# A minibinder for bacterial beta-hydroxyacyl-ACP dehydratase

The starting design is a 67-residue minibinder that lays its first strand alongside a strand of its target, bacterial beta-hydroxyacyl-ACP dehydratase. Every structure here, and every gain, loss or tie, is computed rather than measured.

Target: MRFFLVDRILELEPPKRIVGVKNLSLAEEYLADHFPAYPVLPGVMMLEALVQTAAWLVRASTDFQKGLILLREARNVRYGSFVRPGGQLQMDVSAIEIGEAETRFKAVGRCEGQVAVQAKLTLEHLNVADEDANRADVDAALGPFWRERFQLVGGPQALGARPRTTTEHPSF

Starting design: DVLARRPVKITMTVRHRGEEYQVPLEVERVQTLDGVEYRMLGVSADRPLPGLEEVARRAFVDGFADQ

Backbone model:
Amino acid sequence: MRFFLVDRILELEPPKRIVGVKNLSLAEEYLADHFPAYPVLPGVMMLEALVQTAAWLVRASTDFQKGLILLREARNVRYGSFVRPGGQLQMDVSAIEIGEAETRFKAVGRCEGQVAVQAKLTLEHLNVADEDANRADVDAALGPFWRERFQLVGGPQALGARPRTTTEHPSF
Amino acid sequence: DVLARRPVKITMTVRHRGEEYQVPLEVERVQTLDGVEYRMLGVSADRPLPGLEEVARRAFVDGFADQ
């Protein structure tokens, strides 16, 4: 099952902050079991949506030079309101501490102005070759793969969306 | 097709019997190119109250905040 949970990047300010969204459709297969009479976005999916949003901030901040972005720890994980089909989870993720091999984040997901999920995340960022030098070709493929996906979810547009005065053609 | 398989520490903040607890879970996260899977490995509650581990497990999977 493919789980790309960030449907679109709305705001992106590397290395500090990202805002993305996940729309919930009744057609999503896992809702058949969670729950047949009361379909709601599972907690683990809300947490993963925060993780994937944070990973986009790392990818953009490192110019896609890190092939692997992995969840190391999630602390203070708390759920609030539910997200029902037709709802949108808005993920708001800020970097707290940025290191060479890992970054810590404060992350909040909201639906209709209410907190649905919050956590502090630690993501590790590395290359496959750092752990297995014989797999450096995987790292070479991961950069282009994520750059293509970044365009699909509106990443470049989010980088360029900051307000400007009437001066033309700001560089980002 | 597996890019990484990692144990991940997830500390849930849950409400149980009117009190709030921090409950550490050990979870395996499997990353593929375009997917992810989570698998519960265990619950490491410091205070073994009746039902607390199940509340934390349900919170992680289902997202129920108050019990």

The binder's Lys9, Thr11 and Thr13 pair with the target backbone between Ala74 and Val77. Its sheet covers target Glu48, its Leu33–Asp34 loop meets the target's N-terminus and Phe145, and its helix ends against target Gly43 and Val44. All swaps are in the binder.

## The helix end, loop and sheet

Q: Asp62 hydrogen-bonds to target His34 and Gly43 and touches Phe35. Does Asp62 to Tyr give better affinity than the starting design has?

A: No, predicted affinity is about equal. Tyrosine loses the His34 hydrogen bond, and binder Asp34 loses its salt bridge to target Arg2. The backbone bond and contact with both target rings survive, which may be enough.

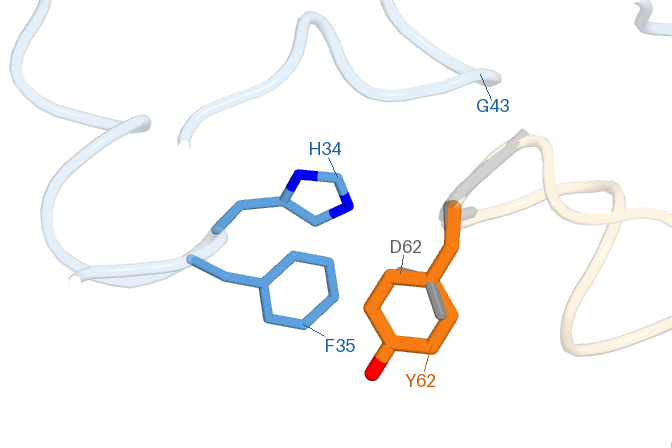
Asp62 to Tyr beside target His34, Phe35 and Gly43, with the old side chain gray, the new one orange and target residues blue. These views use one predicted model apiece and draw its polar contacts as dashes; the description keeps to bonds found in a majority of the models.

Q: Asp34 forms a salt bridge with target Arg2, bonds to the Phe3 backbone and touches Phe4. Is binding gained or reduced with Asp34 to Glu?

A: Neither; predicted binding is about unchanged. The longer acid only grazes target Phe3 and Phe4, suggesting that this design can spare the salt bridge.

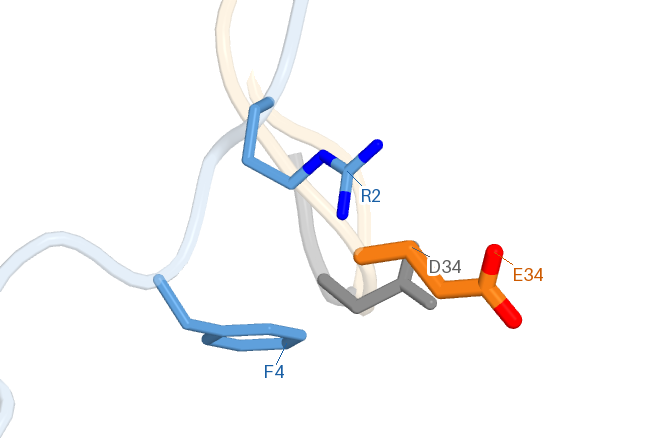
Asp34 to Glu beside target Arg2 and Phe4.

Q: Arg29 pairs with target Glu48, while Phe60 and Val61 bond to the target backbone around Val44. Should Arg29 to Pro, Phe60 to His and Val61 to Leu together be avoided?

A: Yes, predicted binding drops sharply. The mutant cannot be placed reliably on the target. Proline removes a charge and suits strands poorly, but no single swap can be blamed.

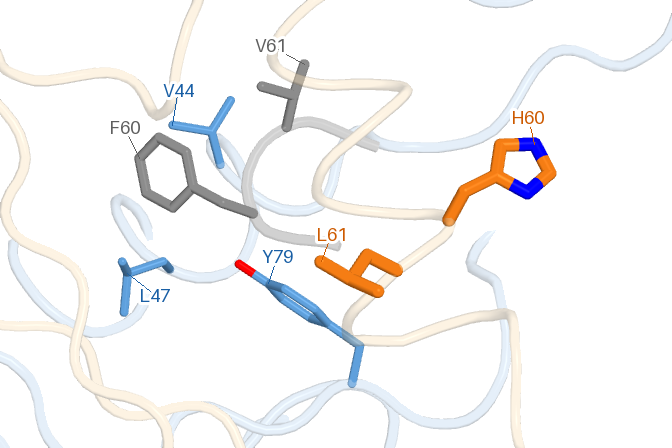
Phe60 to His and Val61 to Leu, laid onto the earlier pose, near target Val44, Leu47 and Tyr79.

Q: Tyr38 lies against target Val44 and hydrogen-bonds to Glu48. Does Tyr38 to Trp give better affinity than the running best has?

A: No, modelled affinity is about equal. Tryptophan keeps both interactions and reaches target Leu71, so either aromatic hydrogen-bond donor seems to serve.

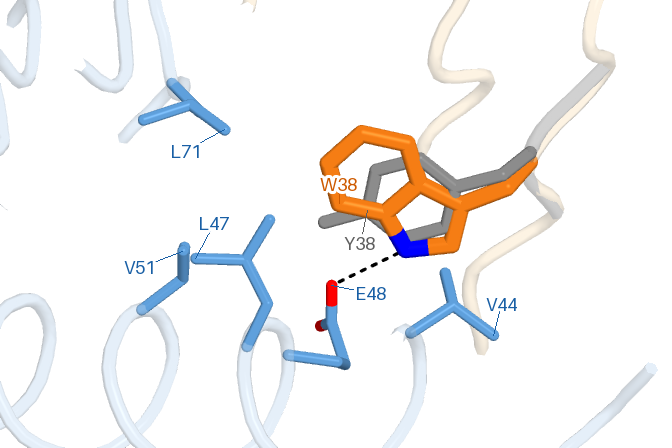
Tyr38 to Trp near target Val44, Glu48 and Leu71.

Q: Val61 bonds through its backbone to target Gly43 and Val44. Is binding gained or reduced with Val61 to Glu?

A: Gained, by prediction, and this mutant becomes the running best. Glutamate makes the same backbone bonds, so its contacts do not explain the gain. In this model, binder Asp34 sits more loosely and binder Ala65 rests on target Tyr79.

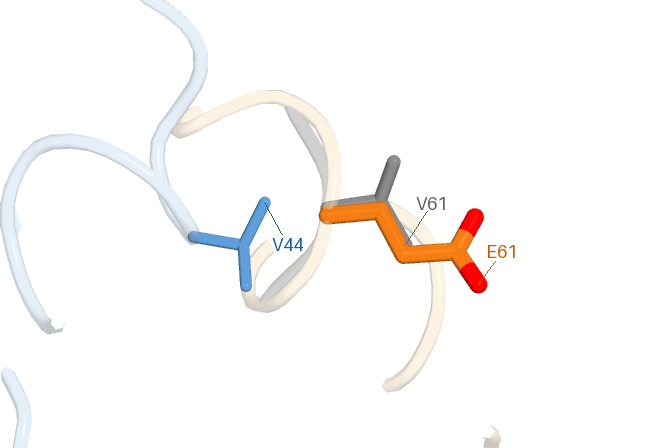
Val61 to Glu beside target Val44.

## The target's N-terminus and paired strand

Q: Asp34 now only brushes target Arg2, Phe3 and Phe4. With Glu61 carried forward, should Asp34 to Glu be avoided?

A: Yes, computed binding drops steeply. Glutamate skims the target's N-terminus, and binder Ala65 leaves target Tyr79. These small shifts hardly explain the drop, but a previously neutral swap can evidently turn costly in another background.

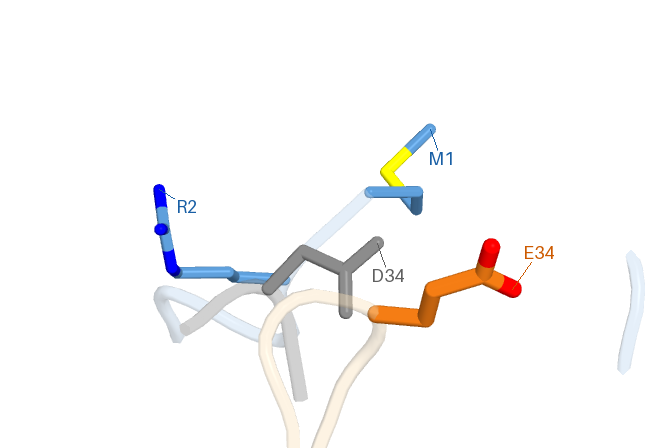
Asp34 to Glu near target Met1 and Arg2, with the old binder laid onto the new pose.

Q: Gly35 lightly touches target Met1, Arg2 and Phe3. Does Gly35 to Thr improve on the running best's affinity?

A: No, predicted affinity is poorer. Threonine only grazes target Met1 and Phe3, and binder Asp62 loses contact with target Phe35. The loop may prefer glycine's flexibility, at least in this background.

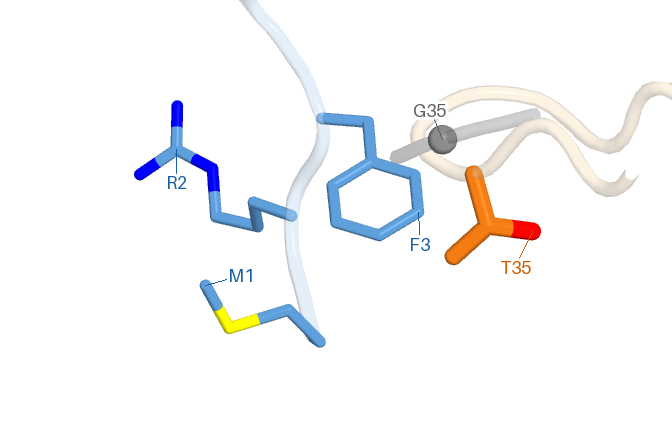
Gly35 to Thr beside target Met1, Arg2 and Phe3.

Q: Glu20 pairs with target Arg78, Val36 touches target Glu48, and Ala65 touches target Tyr79. Is binding gained or reduced with Glu20 to Asn, Val36 to Leu and Ala65 to Leu?

A: Greatly reduced, by prediction. Both leucines keep the old partners, but the salt bridge goes, as does binder Glu61's bond to target Val44. The lost charge pair is a plausible but unisolated cause.

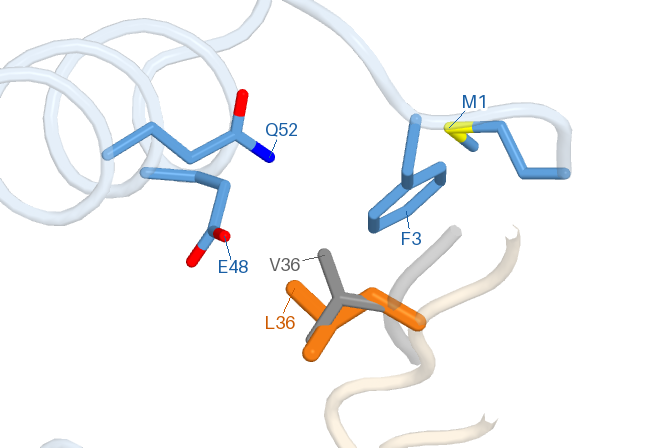
Val36 to Leu near target Met1, Phe3, Glu48 and Gln52.

Q: Thr11 makes backbone bonds to target Ala74, Asn76 and Val77. Should Thr11 to Ile be avoided?

A: Yes, modelled binding drops. Isoleucine keeps those bonds and adds contact with target Arg75, while binder Ala65 shifts from target Tyr79 to Gly80. Threonine's hydroxyl may better suit these polar surroundings.

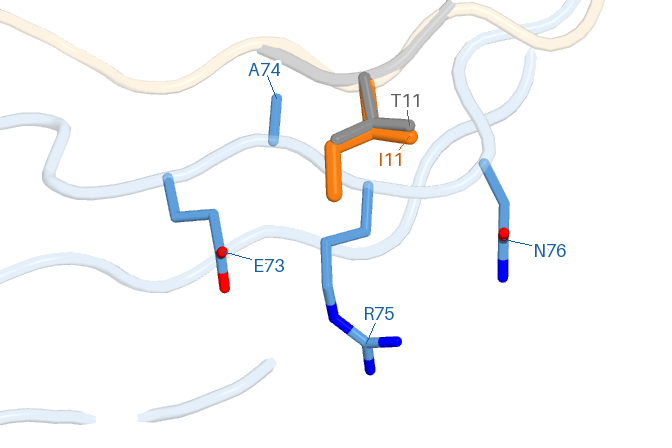
Thr11 to Ile beside target Glu73, Ala74, Arg75 and Asn76.

Q: Thr11 and Glu61 bond to the target backbone, and Glu20 pairs with target Arg78. Do Thr11 to Ala, Glu20 to Leu and Glu61 to Asp give better affinity than the running best has?

A: No, computed affinity is poorer. The backbone bonds persist, but leucine touches target Arg78 without balancing its charge, and binder Arg15 now lies close by. Repulsion between the arginines may contribute.

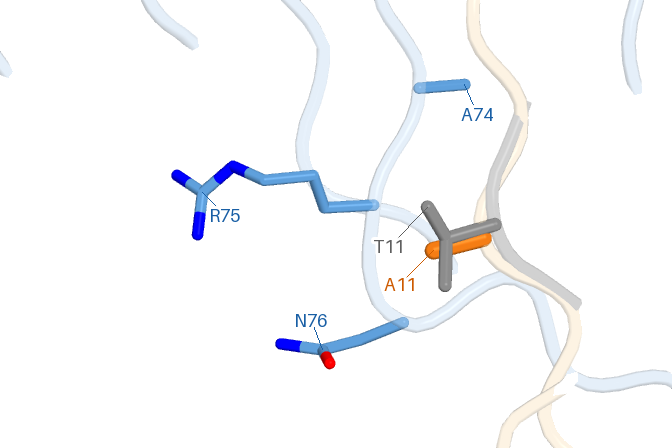
Thr11 to Ala beside target Ala74, Arg75 and Asn76.

## The loop and the charge pairs

Q: Leu33 rests against target Phe145. Is binding gained or reduced with Leu33 to Ile?

A: Predicted binding is much reduced. Isoleucine still meets that ring, yet binder Asp62 and Ala65 lose target Phe35 and Tyr79, respectively. Branching nearer the backbone may shift how the whole binder sits.

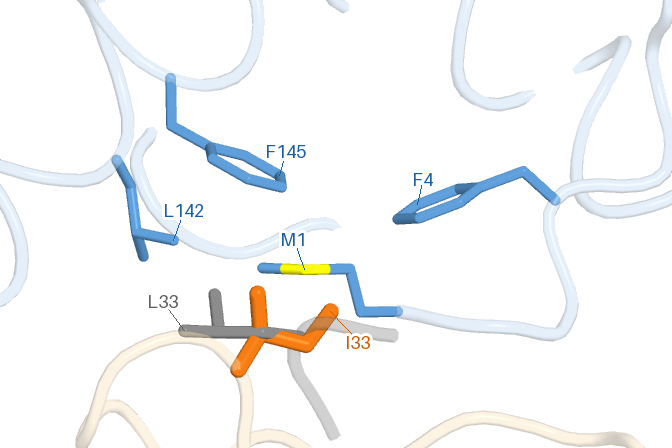
Leu33 to Ile near target Met1, Phe4, Leu142 and Phe145.

Q: Glu20 pairs with target Arg78, Asp34 brushes the target's N-terminus, and Phe60 contacts target Val44, Leu47 and Tyr79. Should Glu20 to Phe, Asp34 to Val and Phe60 to Lys together be avoided?

A: Yes, expected binding falls a long way. Valine settles against target Arg2 and Phe4, but the Arg78 salt bridge goes and lysine finds no stable partner. Binder Glu61 and Asp62 also lose hydrogen bonds, suggesting a loosened helix end.

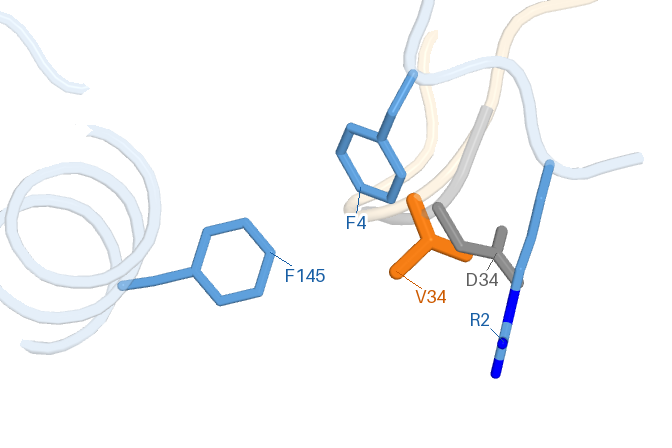
Asp34 to Val near target Arg2, Phe4 and Phe145.

Q: Arg29 meets target Glu48 and Leu71, Asp34 skims the target's N-terminus, and Glu61 bonds to target Gly43 and Val44. Do Arg29 to Lys, Asp34 to Glu and Glu61 to Ser give better affinity?

A: No, predicted affinity is poorer than the running best's. Glutamate engages target Arg2 and Phe3, and lysine keeps the salt bridge. However, lysine misses target Leu71 and serine lacks the bond to target Val44; either loss could matter.

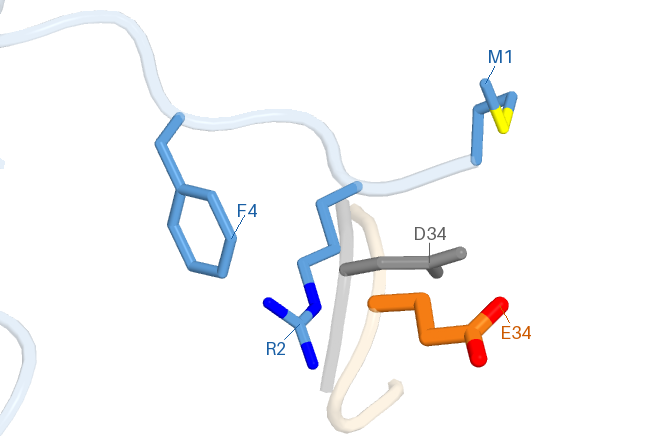
Asp34 to Glu near target Met1, Arg2 and Phe4.

## The hydrophobic contacts

Q: Met12 lies against target Val77 and Tyr79. Is binding gained or reduced with Met12 to Phe?

A: Reduced, as modelled. The ring keeps both partners, but backbone bonds to target Arg72 and Val44 are lost elsewhere. A rigid ring may fit less easily than flexible methionine.

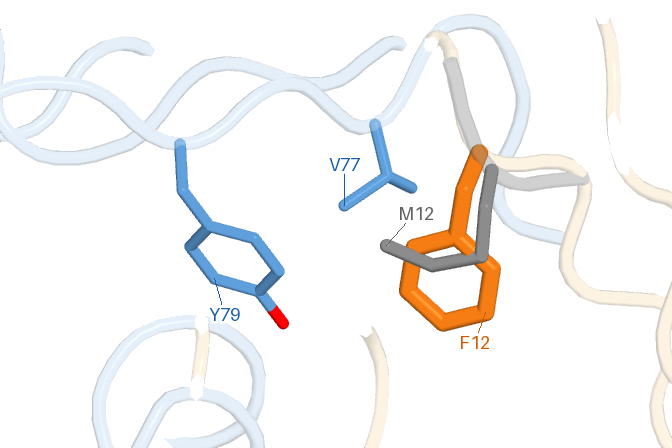
Met12 to Phe beside target Val77 and Tyr79.

Q: Phe64 nestles against target Phe35 and Phe82. Should Phe64 to Val be avoided?

A: Yes, predicted binding drops heavily. Valine scarcely reaches target Phe82, and binder Ala65 leaves target Tyr79. Valine is probably too short for this aromatic patch.

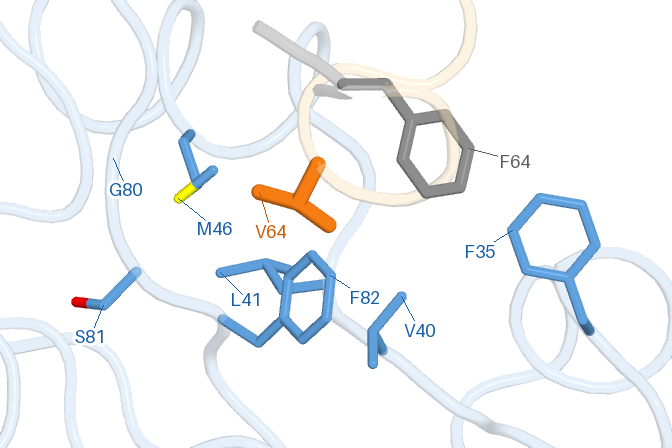
Phe64 to Val near target Phe35, Leu41 and Phe82.

Q: Phe60 leans on target Val44 and Leu47 and bonds through its backbone to target Val44 and Tyr79. Does Phe60 to Leu give better affinity than the running best has?

A: No, computed affinity is far poorer. Leucine keeps only the bond to target Val44, and binder Lys9 and Glu61 lose backbone bonds. The large nonpolar ring probably helps seat the helix.

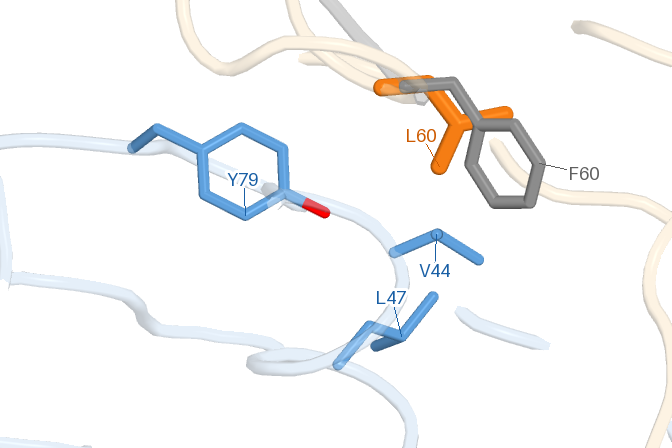
Phe60 to Leu near target Val44, Leu47 and Tyr79.

Q: Val36 touches target Glu48. Is binding gained or reduced with Val36 to Ile?

A: Strongly reduced, by prediction. Isoleucine touches the same residue, so the contacts offer no explanation. Space may be tight, which would also fit the earlier mutant with leucine here.

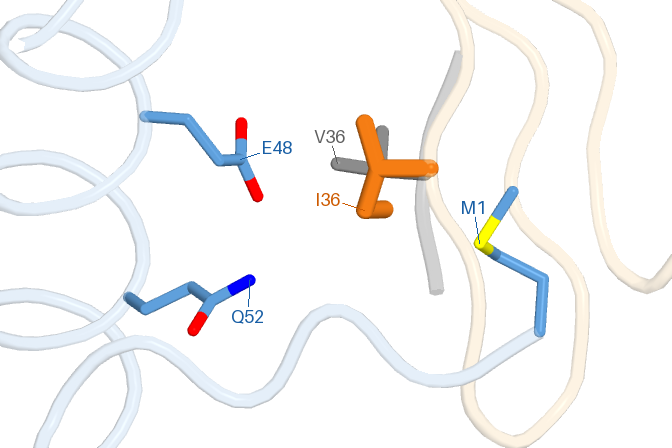
Val36 to Ile near target Met1, Glu48 and Gln52.

## Around target Asn76 and Arg78

Q: Thr13 meets target Val77 and Arg78, Gly35 brushes the target's N-terminus, and Phe64 touches target Phe35 and Phe82. Should Thr13 to Ile, Gly35 to Thr and Phe64 to Ile together be avoided?

A: No, they boost predicted binding, and all three join the running best. Ile13 keeps its partners and adds target Asn76, Thr35 makes only light contact, and Ile64 holds target Phe82 while losing Phe35. Since Gly35 to Thr alone was unfavorable, Ile13's wider contact is a tempting explanation, but no mutant isolates it.

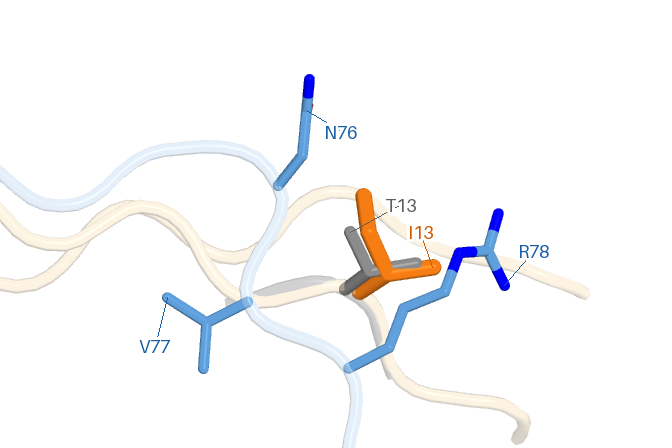
Thr13 to Ile beside target Asn76, Val77 and Arg78.

Q: Ile13 spans target Asn76 to Arg78, Glu20 pairs with target Arg78, and Leu33 touches target Phe145. Do Ile13 to Leu, Glu20 to Lys and Leu33 to Lys give better affinity than the running best has?

A: No, predicted affinity is far poorer. Leu13 keeps the same partners, but Lys20 sits near target Arg78, and Lys33 leaves target Phe145 for Arg2. Repulsion between positive charges probably contributes at both sites.

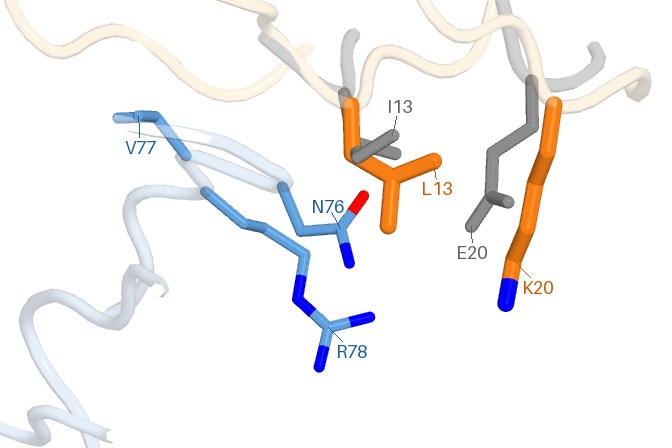
Ile13 to Leu and Glu20 to Lys beside target Asn76, Val77 and Arg78.

## The whole interface

The overall best carries Thr13 to Ile, Gly35 to Thr, Val61 to Glu and Phe64 to Ile. It is predicted to bind far better than the starting design, with a confidently modelled interface.

Final design: DVLARRPVKITMIVRHRGEEYQVPLEVERVQTLDTVEYRMLGVSADRPLPGLEEVARRAFEDGIADQ

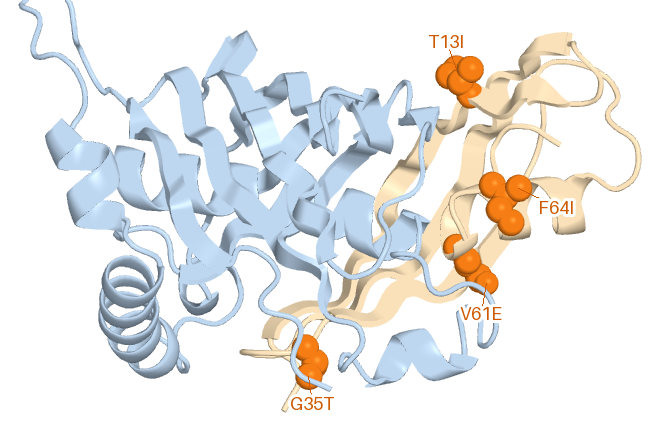
The final complex, with the target pale blue, the binder pale orange and side chains that differ from the start as orange spheres.

The predictions favor a binder anchored by backbone hydrogen bonds, from positions 9, 11 and 13 to the target strand and from positions 60 to 62 to target Gly43 and Val44. The preferred binder side chains there are polar Thr11, flexible Met12, aromatic Phe60 and acidic Glu61. Ile13 and Ile64 are supported only as a set with Thr35.

Around these anchors, the predictions favor an acid at 20 facing target Arg78, arginine at 29 facing target Glu48, leucine at 33 against target Phe145, compact valine at 36 and an aromatic hydrogen-bond donor at 38. They argue against positive charges near target Arg2 or Arg78, extra bulk at 36, a smaller residue at 60 and valine at 64. Even conservative swaps at 33 and 34 can cost a great deal of predicted binding.